The target is a bacterial lysozyme inhibitor LprI N-terminal domain-containing protein.

Target sequence: MQQLESLYRQGYQSEVVDRTLEKMIALENAQTRRELEIIEADLQVYERQYQMTSRDFQERFHDGELGDGADYFEWSALCDMAQILRERLHALQSER

Starting nanobody binder, numbered sequentially along the chain: QVQLVESGGGSVQAGGSLRLSCAASGYLSSFNLVGWFRQAPGKEREGVAALFLRGIIAYYADSVKGRFTVSLDNAKNTVYLQMNSLKPEDTALYYCAAKQFLFGADDPDPREYYWGQGTQVTVSA

Predicted structure:
Amino acid sequence: MQQLESLYRQGYQSEVVDRTLEKMIALENAQTRRELEIIEADLQVYERQYQMTSRDFQERFHDGELGDGADYFEWSALCDMAQILRERLHALQSER
Amino acid sequence: QVQLVESGGGSVQAGGSLRLSCAASGYLSSFNLVGWFRQAPGKEREGVAALFLRGIIAYYADSVKGRFTVSLDNAKNTVYLQMNSLKPEDTALYYCAAKQFLFGADDPDPREYYWGQGTQVTVSA
């Protein structure tokens, strides 16, 4: 009696856990896409301002050519974050 | 209408520690980025640390890596900068700045930051 009821409850709880996990993953994906969109807009502003692609900037920054002034610090941080978010989105989309 | 208030600055001996606070008057959930910047006399303002608030991902200037830690307390609506192993070279006015989603109809610039007034950190040899 108790063992059979426990199995039913565990089965029901497992389905609820699965649906909850799916919703959490969807929310994380949506937030990651929104964050990346904002960061890419900021990167485009920097690219226009300094007439340089973010890729070229990142190489020069890591070579030590540019220093840590406030703009360059933020630009580098946004580049790194954008890459992390792109990789996260690819992992979420490429589940198979 | 967001205000940022830094606190926790002061004077310490080299090797000491301080914790700076950046309290926001609005919802922190409306920000995507909080940064710490500093400016010593006669120098340009430079970046120190940045925190992406969703996911709690931190970025540090090389000069402070391993010594400084940025963190978030959502319950207090506050971002912290823990500064350990302080050096005289860390002497500066420290500012926090936050980037908010800004689509009110009147502001097209996505790089707008809200800045605090700053808190002084002085490290003596």

All structures and binding effects described here are computed predictions, not experimental measurements.

Trial 1 makes the swap I57→M in the binder's CDR2, where isoleucine rests against target M81 and I84. The variant is predicted to bind worse than the starting design, which remains the reference. Methionine keeps both partners, but binder R54 loses its salt bridge to target E28 and its hydrogen bond to T32. The more flexible side chain may support the loop less well.

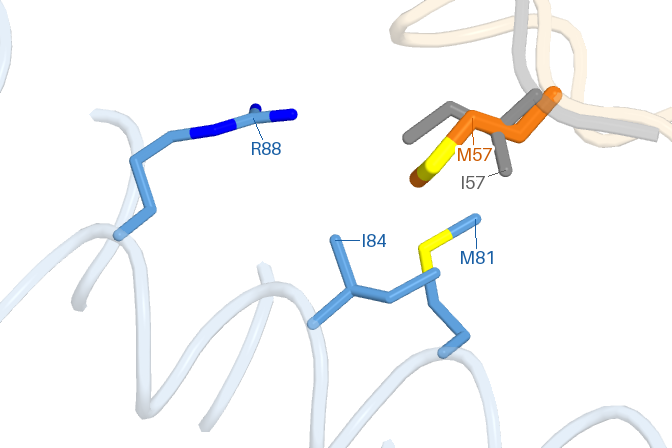
I57→M near target M81, I84 and R88, with the old side chain in gray, the new one in orange and target residues in blue. These views use one predicted model apiece and draw its polar contacts as dashes; the text counts only contacts that most of the models share.

Trial 2 tests F52→V in CDR2, replacing a ring that lies against target A77, L78 and M81. The swap is predicted to impair binding and is dropped. The modelled pose is too uncertain to assign new contacts, but valine is probably too short to cover this hydrophobic patch.

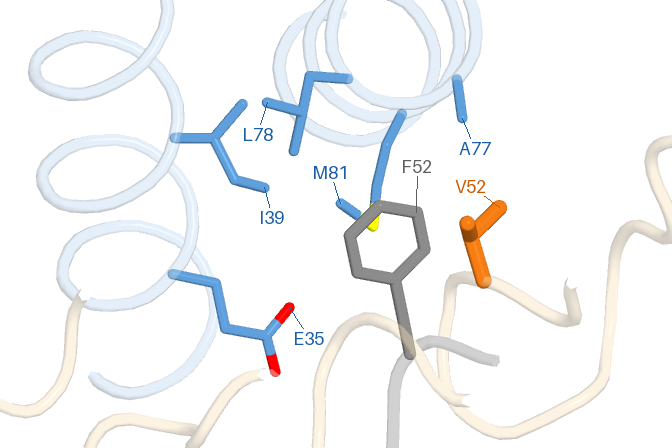
F52→V with target I39, A77, L78 and M81.

Trial 3 introduces G55→P at a CDR2 glycine that has no consistent contact with the target. This design is predicted to bind better and becomes the reference. Proline meets target M81, L85 and R88, while binder R54 gives up its contacts with E28, Q31 and T32. The added nonpolar contact is a likely source of the gain, and proline may also stiffen the loop.

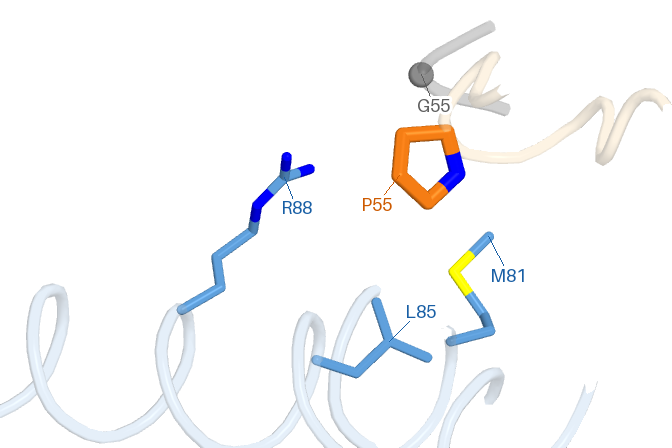
G55→P with target M81, L85 and R88.

Trial 4 returns to the isoleucine beside target M81 and I84 with I57→Y. Tyrosine is predicted to improve binding and is carried forward with P55. It keeps both contacts, extends over target D80 and hydrogen-bonds to it. Binder framework residue F37 also gains contact with target F73. A rigid ring with a polar tip plausibly suits this boundary between hydrophobic and acidic surface.

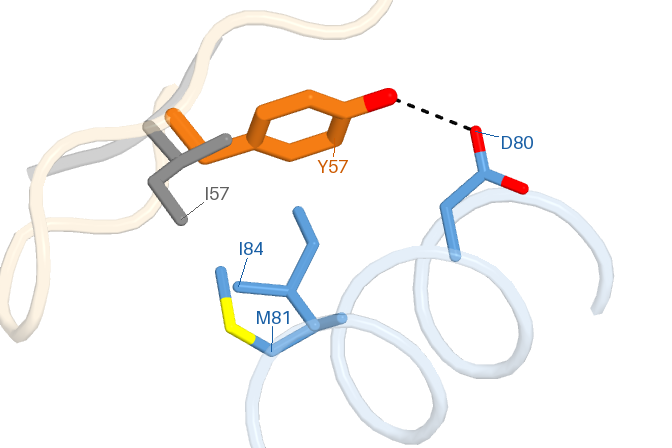
I57→Y with target D80, M81 and I84.

In trial 5, D107→Q neutralizes a CDR3 aspartate that does not engage the target. Predicted binding is essentially unchanged, and the reference stays. Glutamine also finds no partner, so this position appears to contribute little.

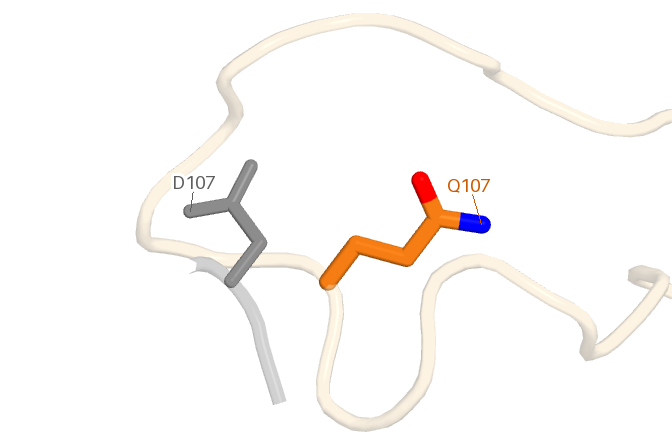
D107→Q, with the old binder overlaid on the new pose and no target residue near enough to draw.

Trial 6 combines R54→S in CDR2 with F101→L and D106→Y in CDR3. In the reference, R54 forms a salt bridge with target E35, F101 touches I38, I39 and L78, and D106 has no lasting contact. The variant is predicted to bind about as well and is not retained.

S54 only grazes target Q31 and E35, L101 meets I38, D42 and L78, and Y106 stays unengaged. Binder K99 loses its salt bridge to target D42, but new contacts include binder F52 against target I39 and a hydrogen bond from the backbone of binder L102 to D42. Gains and losses may cancel.

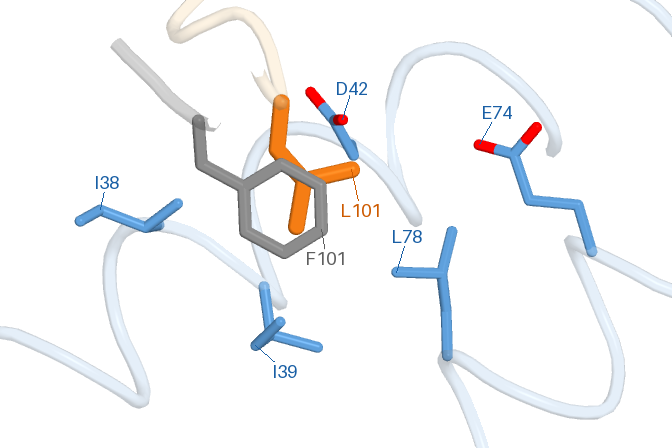
F101→L with target I38, I39, D42 and L78.

Trial 7 makes three CDR3 swaps: F101→S, D109→A and Y113→K. F101 covers target I38, I39 and L78, D109 has no regular partner, and Y113 leans on target E74 and hydrogen-bonds to it. Together they are predicted to improve binding, and all three enter the reference.

K113 forms a salt bridge with E74, S101 just brushes target E35, and A109 makes no contact. Elsewhere, binder R111 pairs with target D42, binder N32 hydrogen-bonds to E35, and binder F52 reaches I39. Better charge matching with this acidic face is a plausible explanation, although this trial cannot separate the swaps.

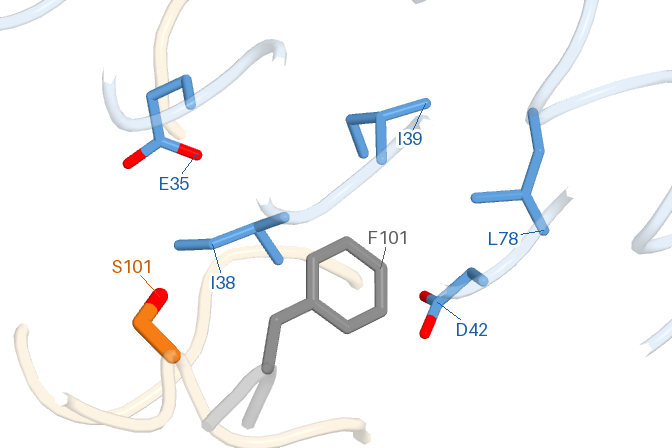
F101→S with target E35, I38, I39 and L78.

Trial 8 reverses one of those swaps with K113→Y, removing the lysine paired with target E74. The design is predicted to bind far worse, so lysine stays. Tyrosine offers E74 a hydrogen bond but no charge. Binder N32 and R54 lose their bonds to target E35, and binder R45 loses its backbone hydrogen bond to target A70. This single reversal shows that K113 matters in the current design, probably because its salt bridge helps seat the wider interface.

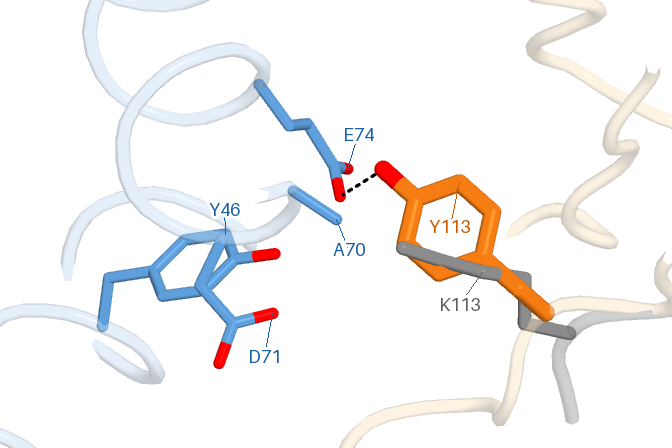
K113→Y near target Y46, A70, D71 and E74, with the old binder overlaid on the new pose.

Trial 9 joins N32→M in CDR1 to P55→F and Y59→L in CDR2. N32 hydrogen-bonds to target E35, and P55 touches M81 and R88. Y59 lies along target F73, S76, A77 and D80, with a hydrogen bond to S76. The combination is predicted to impair binding and is set aside.

M32 contacts target E35 and M81, F55 meets I84, L85 and R88, and L59 retains only F73 and A77. Binder F52 moves off target I39 and L78 toward D80 and I84. The lost hydrogen bonds or this displacement could be responsible, but no one swap can be blamed.

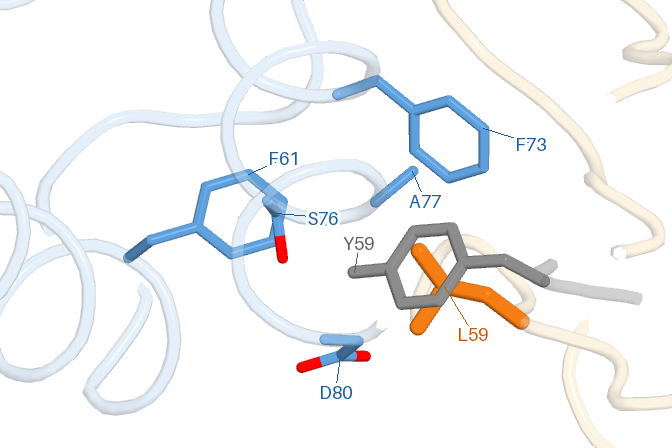
Y59→L with target F73, S76, A77 and D80.

Trial 10 applies N32→L alone, again replacing the asparagine bonded to target E35. Little change in binding is predicted, and the reference keeps N32. Leucine settles against target I39, which binder F52 no longer touches. The hydrogen bond therefore seems replaceable by a nonpolar contact.

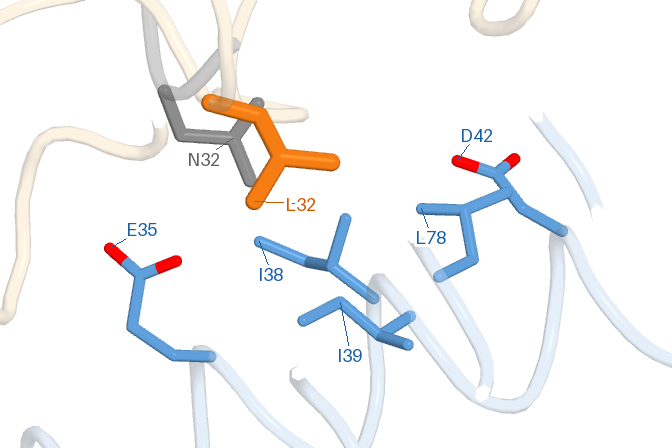
N32→L with target E35, I38 and I39.

Trial 11 tests Y57→V, where tyrosine spans target D80, M81 and I84 and hydrogen-bonds to D80. The variant is predicted to bind about the same, and tyrosine is retained. Valine keeps M81 and I84 but loses D80, which suggests that the hydrogen bond is dispensable in this design. The contacts do not explain why valine matches tyrosine here when isoleucine fell short earlier.

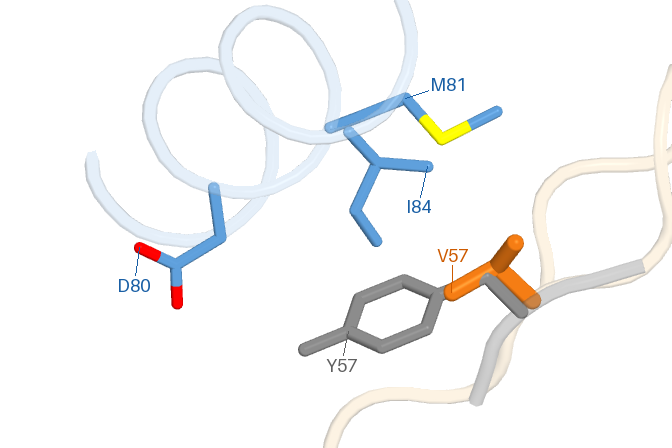
Y57→V with target D80, M81 and I84.

In trial 12, F52→W enlarges the ring that sits against target I39, A77, L78 and M81. The swap is predicted to impair binding severely and is discarded. Tryptophan keeps these partners and adds a hydrogen bond to the A77 backbone. However, binder P55 loses target R88, and binder P110 loses target V45. The bulkier ring may push other parts of the binder away.

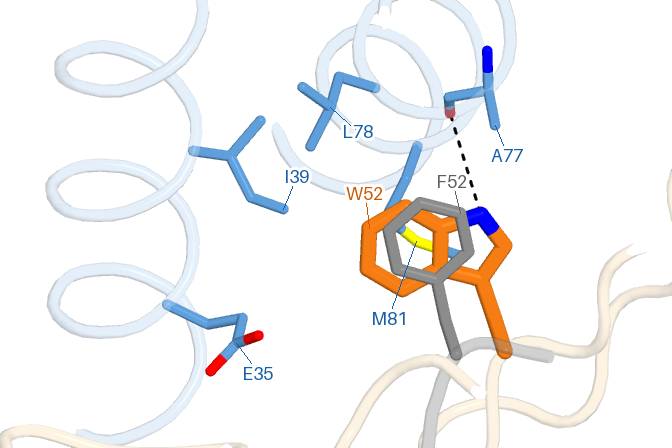
F52→W with target I39, A77, L78 and M81.

Trial 13 places a flexible side chain on the same patch with F52→M. This variant is predicted to bind much worse, leaving the reference as it is. Methionine touches target M81 and L85 but leaves I39, A77 and L78, and binder P55 and Y57 both lose M81. Taken with valine and tryptophan, this suggests that the site needs phenylalanine's size and flat shape as well as its hydrophobicity.

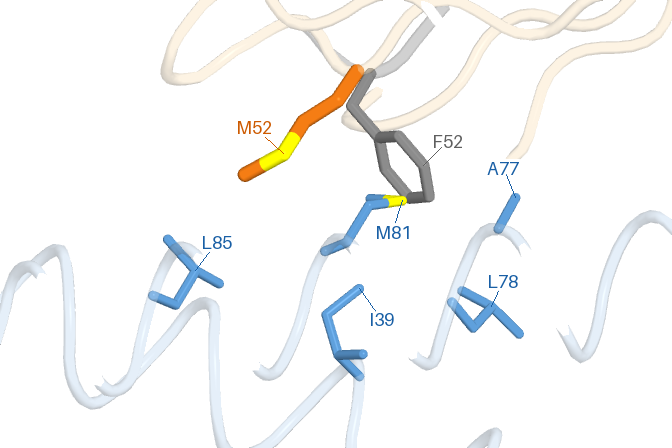
F52→M with target I39, A77, L78, M81 and L85.

Trial 14 combines N32→S, F52→P and R111→T. N32 bonds to target E35, F52 fills the hydrophobic patch, and R111 in CDR3 lies against I38 and forms a salt bridge with D42. The design is predicted to bind far worse and is not kept.

The pose shifts, with S32 only skimming target D42, P52 holding just A77, and T111 disengaged. Binder R54 also loses its salt bridge to target E35. Removing F52 could be enough, given the single swaps there, but the other two may contribute.

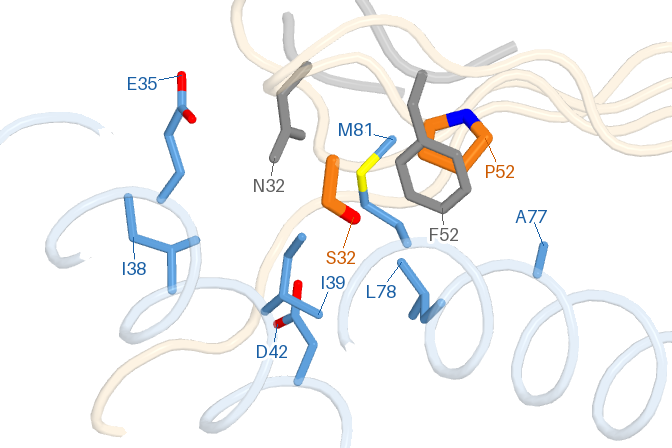
F52→P and N32→S with target E35, I39, D42, A77, L78 and M81.

Trial 15 makes L102→Q at a CDR3 leucine in marginal contact with target I38. The swap is predicted to leave binding much as it is, and it is not adopted. Glutamine has no stable partner, while binder F103 comes to rest on I38. The neighboring ring may make up for what little is lost.

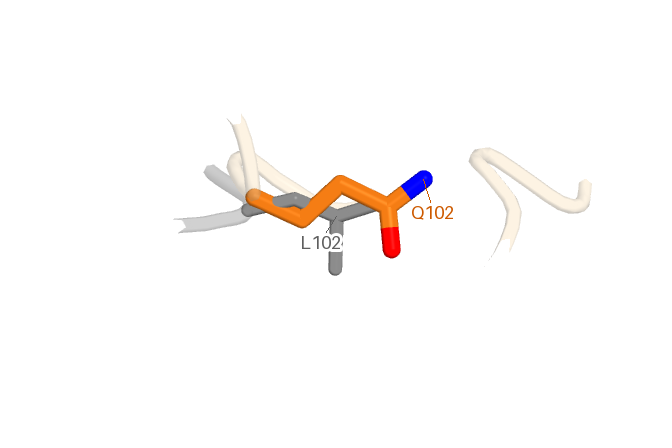
L102→Q, with no target residue near enough to draw.

Trial 16 restores three starting residues through P55→G, Y57→I and K113→Y. P55 touches target M81 and R88, Y57 covers D80, M81 and I84, and K113 pairs with E74. The reversal is predicted to impair binding greatly, so the reference stands.

G55 makes no contact, I57 lacks the link to D80, and Y113 hydrogen-bonds to E74 in place of the salt bridge. The result agrees with trials 3, 4 and 8, although K113→Y alone already causes a large predicted loss.

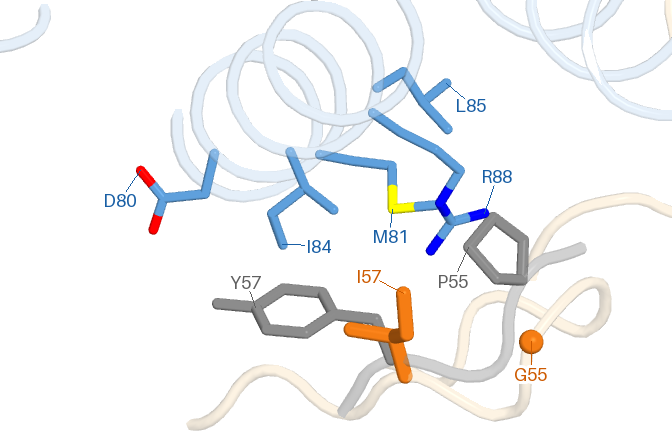
Y57→I and P55→G with target D80, M81, I84 and R88.

Trial 17 brings together F52→S, Y57→R and K99→Y. F52 occupies the hydrophobic patch, Y57 covers target D80, M81 and I84, and K99 in CDR3 forms salt bridges with D42 and E74. This design is predicted to bind much worse and is dropped.

S52 touches only target M81, R57 pairs with D80 and contacts I84, and Y99 lies against E74 and hydrogen-bonds to it. The new salt bridge apparently cannot offset the loss of both the phenylalanine and the lysine, whose separate costs remain unresolved.

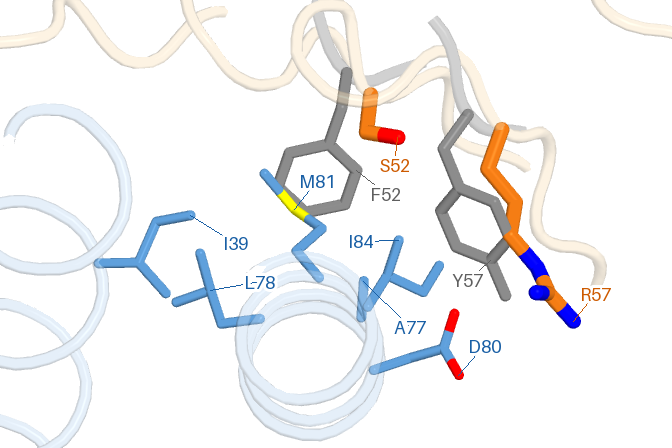
Y57→R and F52→S with target A77, L78, D80, M81 and I84.

Trial 18 tests P55→E at the proline beside target M81 and R88. Predicted binding stays about level, and proline is kept. Glutamate contacts target M81, L85 and E35, despite sharing E35's negative charge. Binder R54 exchanges its salt bridge to E35 for a hydrogen bond to target Q31. Proline and glutamate both reach M81 whereas glycine does not, so that contact may matter more than loop rigidity.

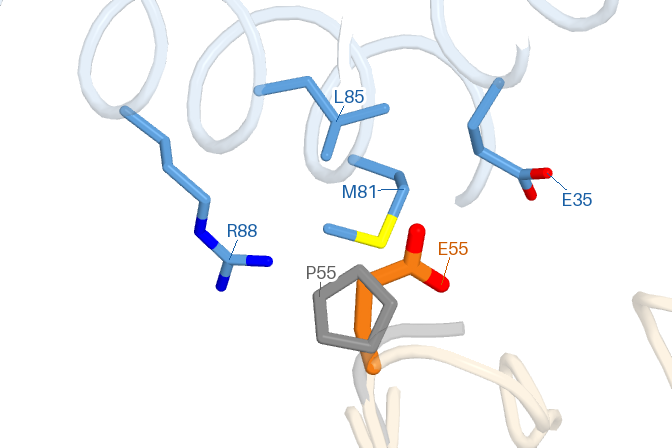
P55→E with target E35, M81, L85 and R88.

The best design overall is the reference from trial 7, carrying G55→P, I57→Y, F101→S, D109→A and Y113→K. It is predicted to bind far better than the starting nanobody, and its interface is modelled with confidence.

Final sequence: QVQLVESGGGSVQAGGSLRLSCAASGYLSSFNLVGWFRQAPGKEREGVAALFLRPIYAYYADSVKGRFTVSLDNAKNTVYLQMNSLKPEDTALYYCAAKQSLFGADDPAPREKYWGQGTQVTVSA

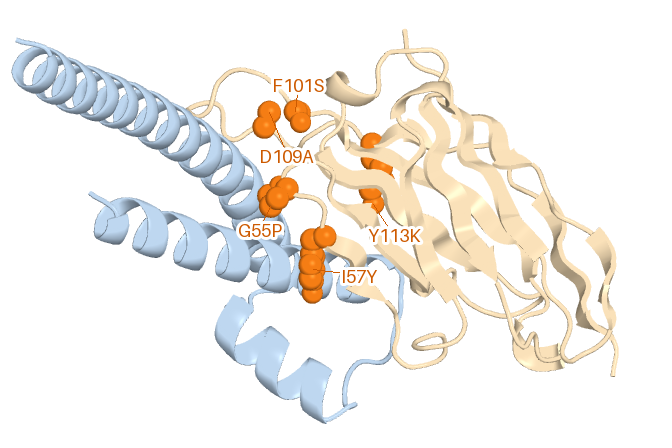
The final complex, with the target in pale blue, the binder in pale orange and side chains that differ from the start as orange spheres.

The predictions favor a binder that covers the target's hydrophobic helical surface and answers the neighboring acids with positive charge. Phenylalanine at binder position 52 fits target I39, A77, L78 and M81, and lysine at 113 pairs with target E74. Binder K99 and R111 add salt bridges around D42 and E74, though neither is tested alone. Position 55 favors a side chain that reaches target M81, such as proline, and position 57 accepts tyrosine or valine over M81 and I84.

Binder F37, A50, Y59 and A61 surround target F73, while the backbones of binder R45 and G47 bond to target A70 and D68. These contacts are present in the best design, but their individual value is untested. Binder positions 32, 102 and 107 tolerate the single swaps tried. The predictions argue against smaller, bulkier or more flexible replacements for F52, glycine at 55, methionine at 57, and trading the charge at 113 for a neutral hydrogen bond.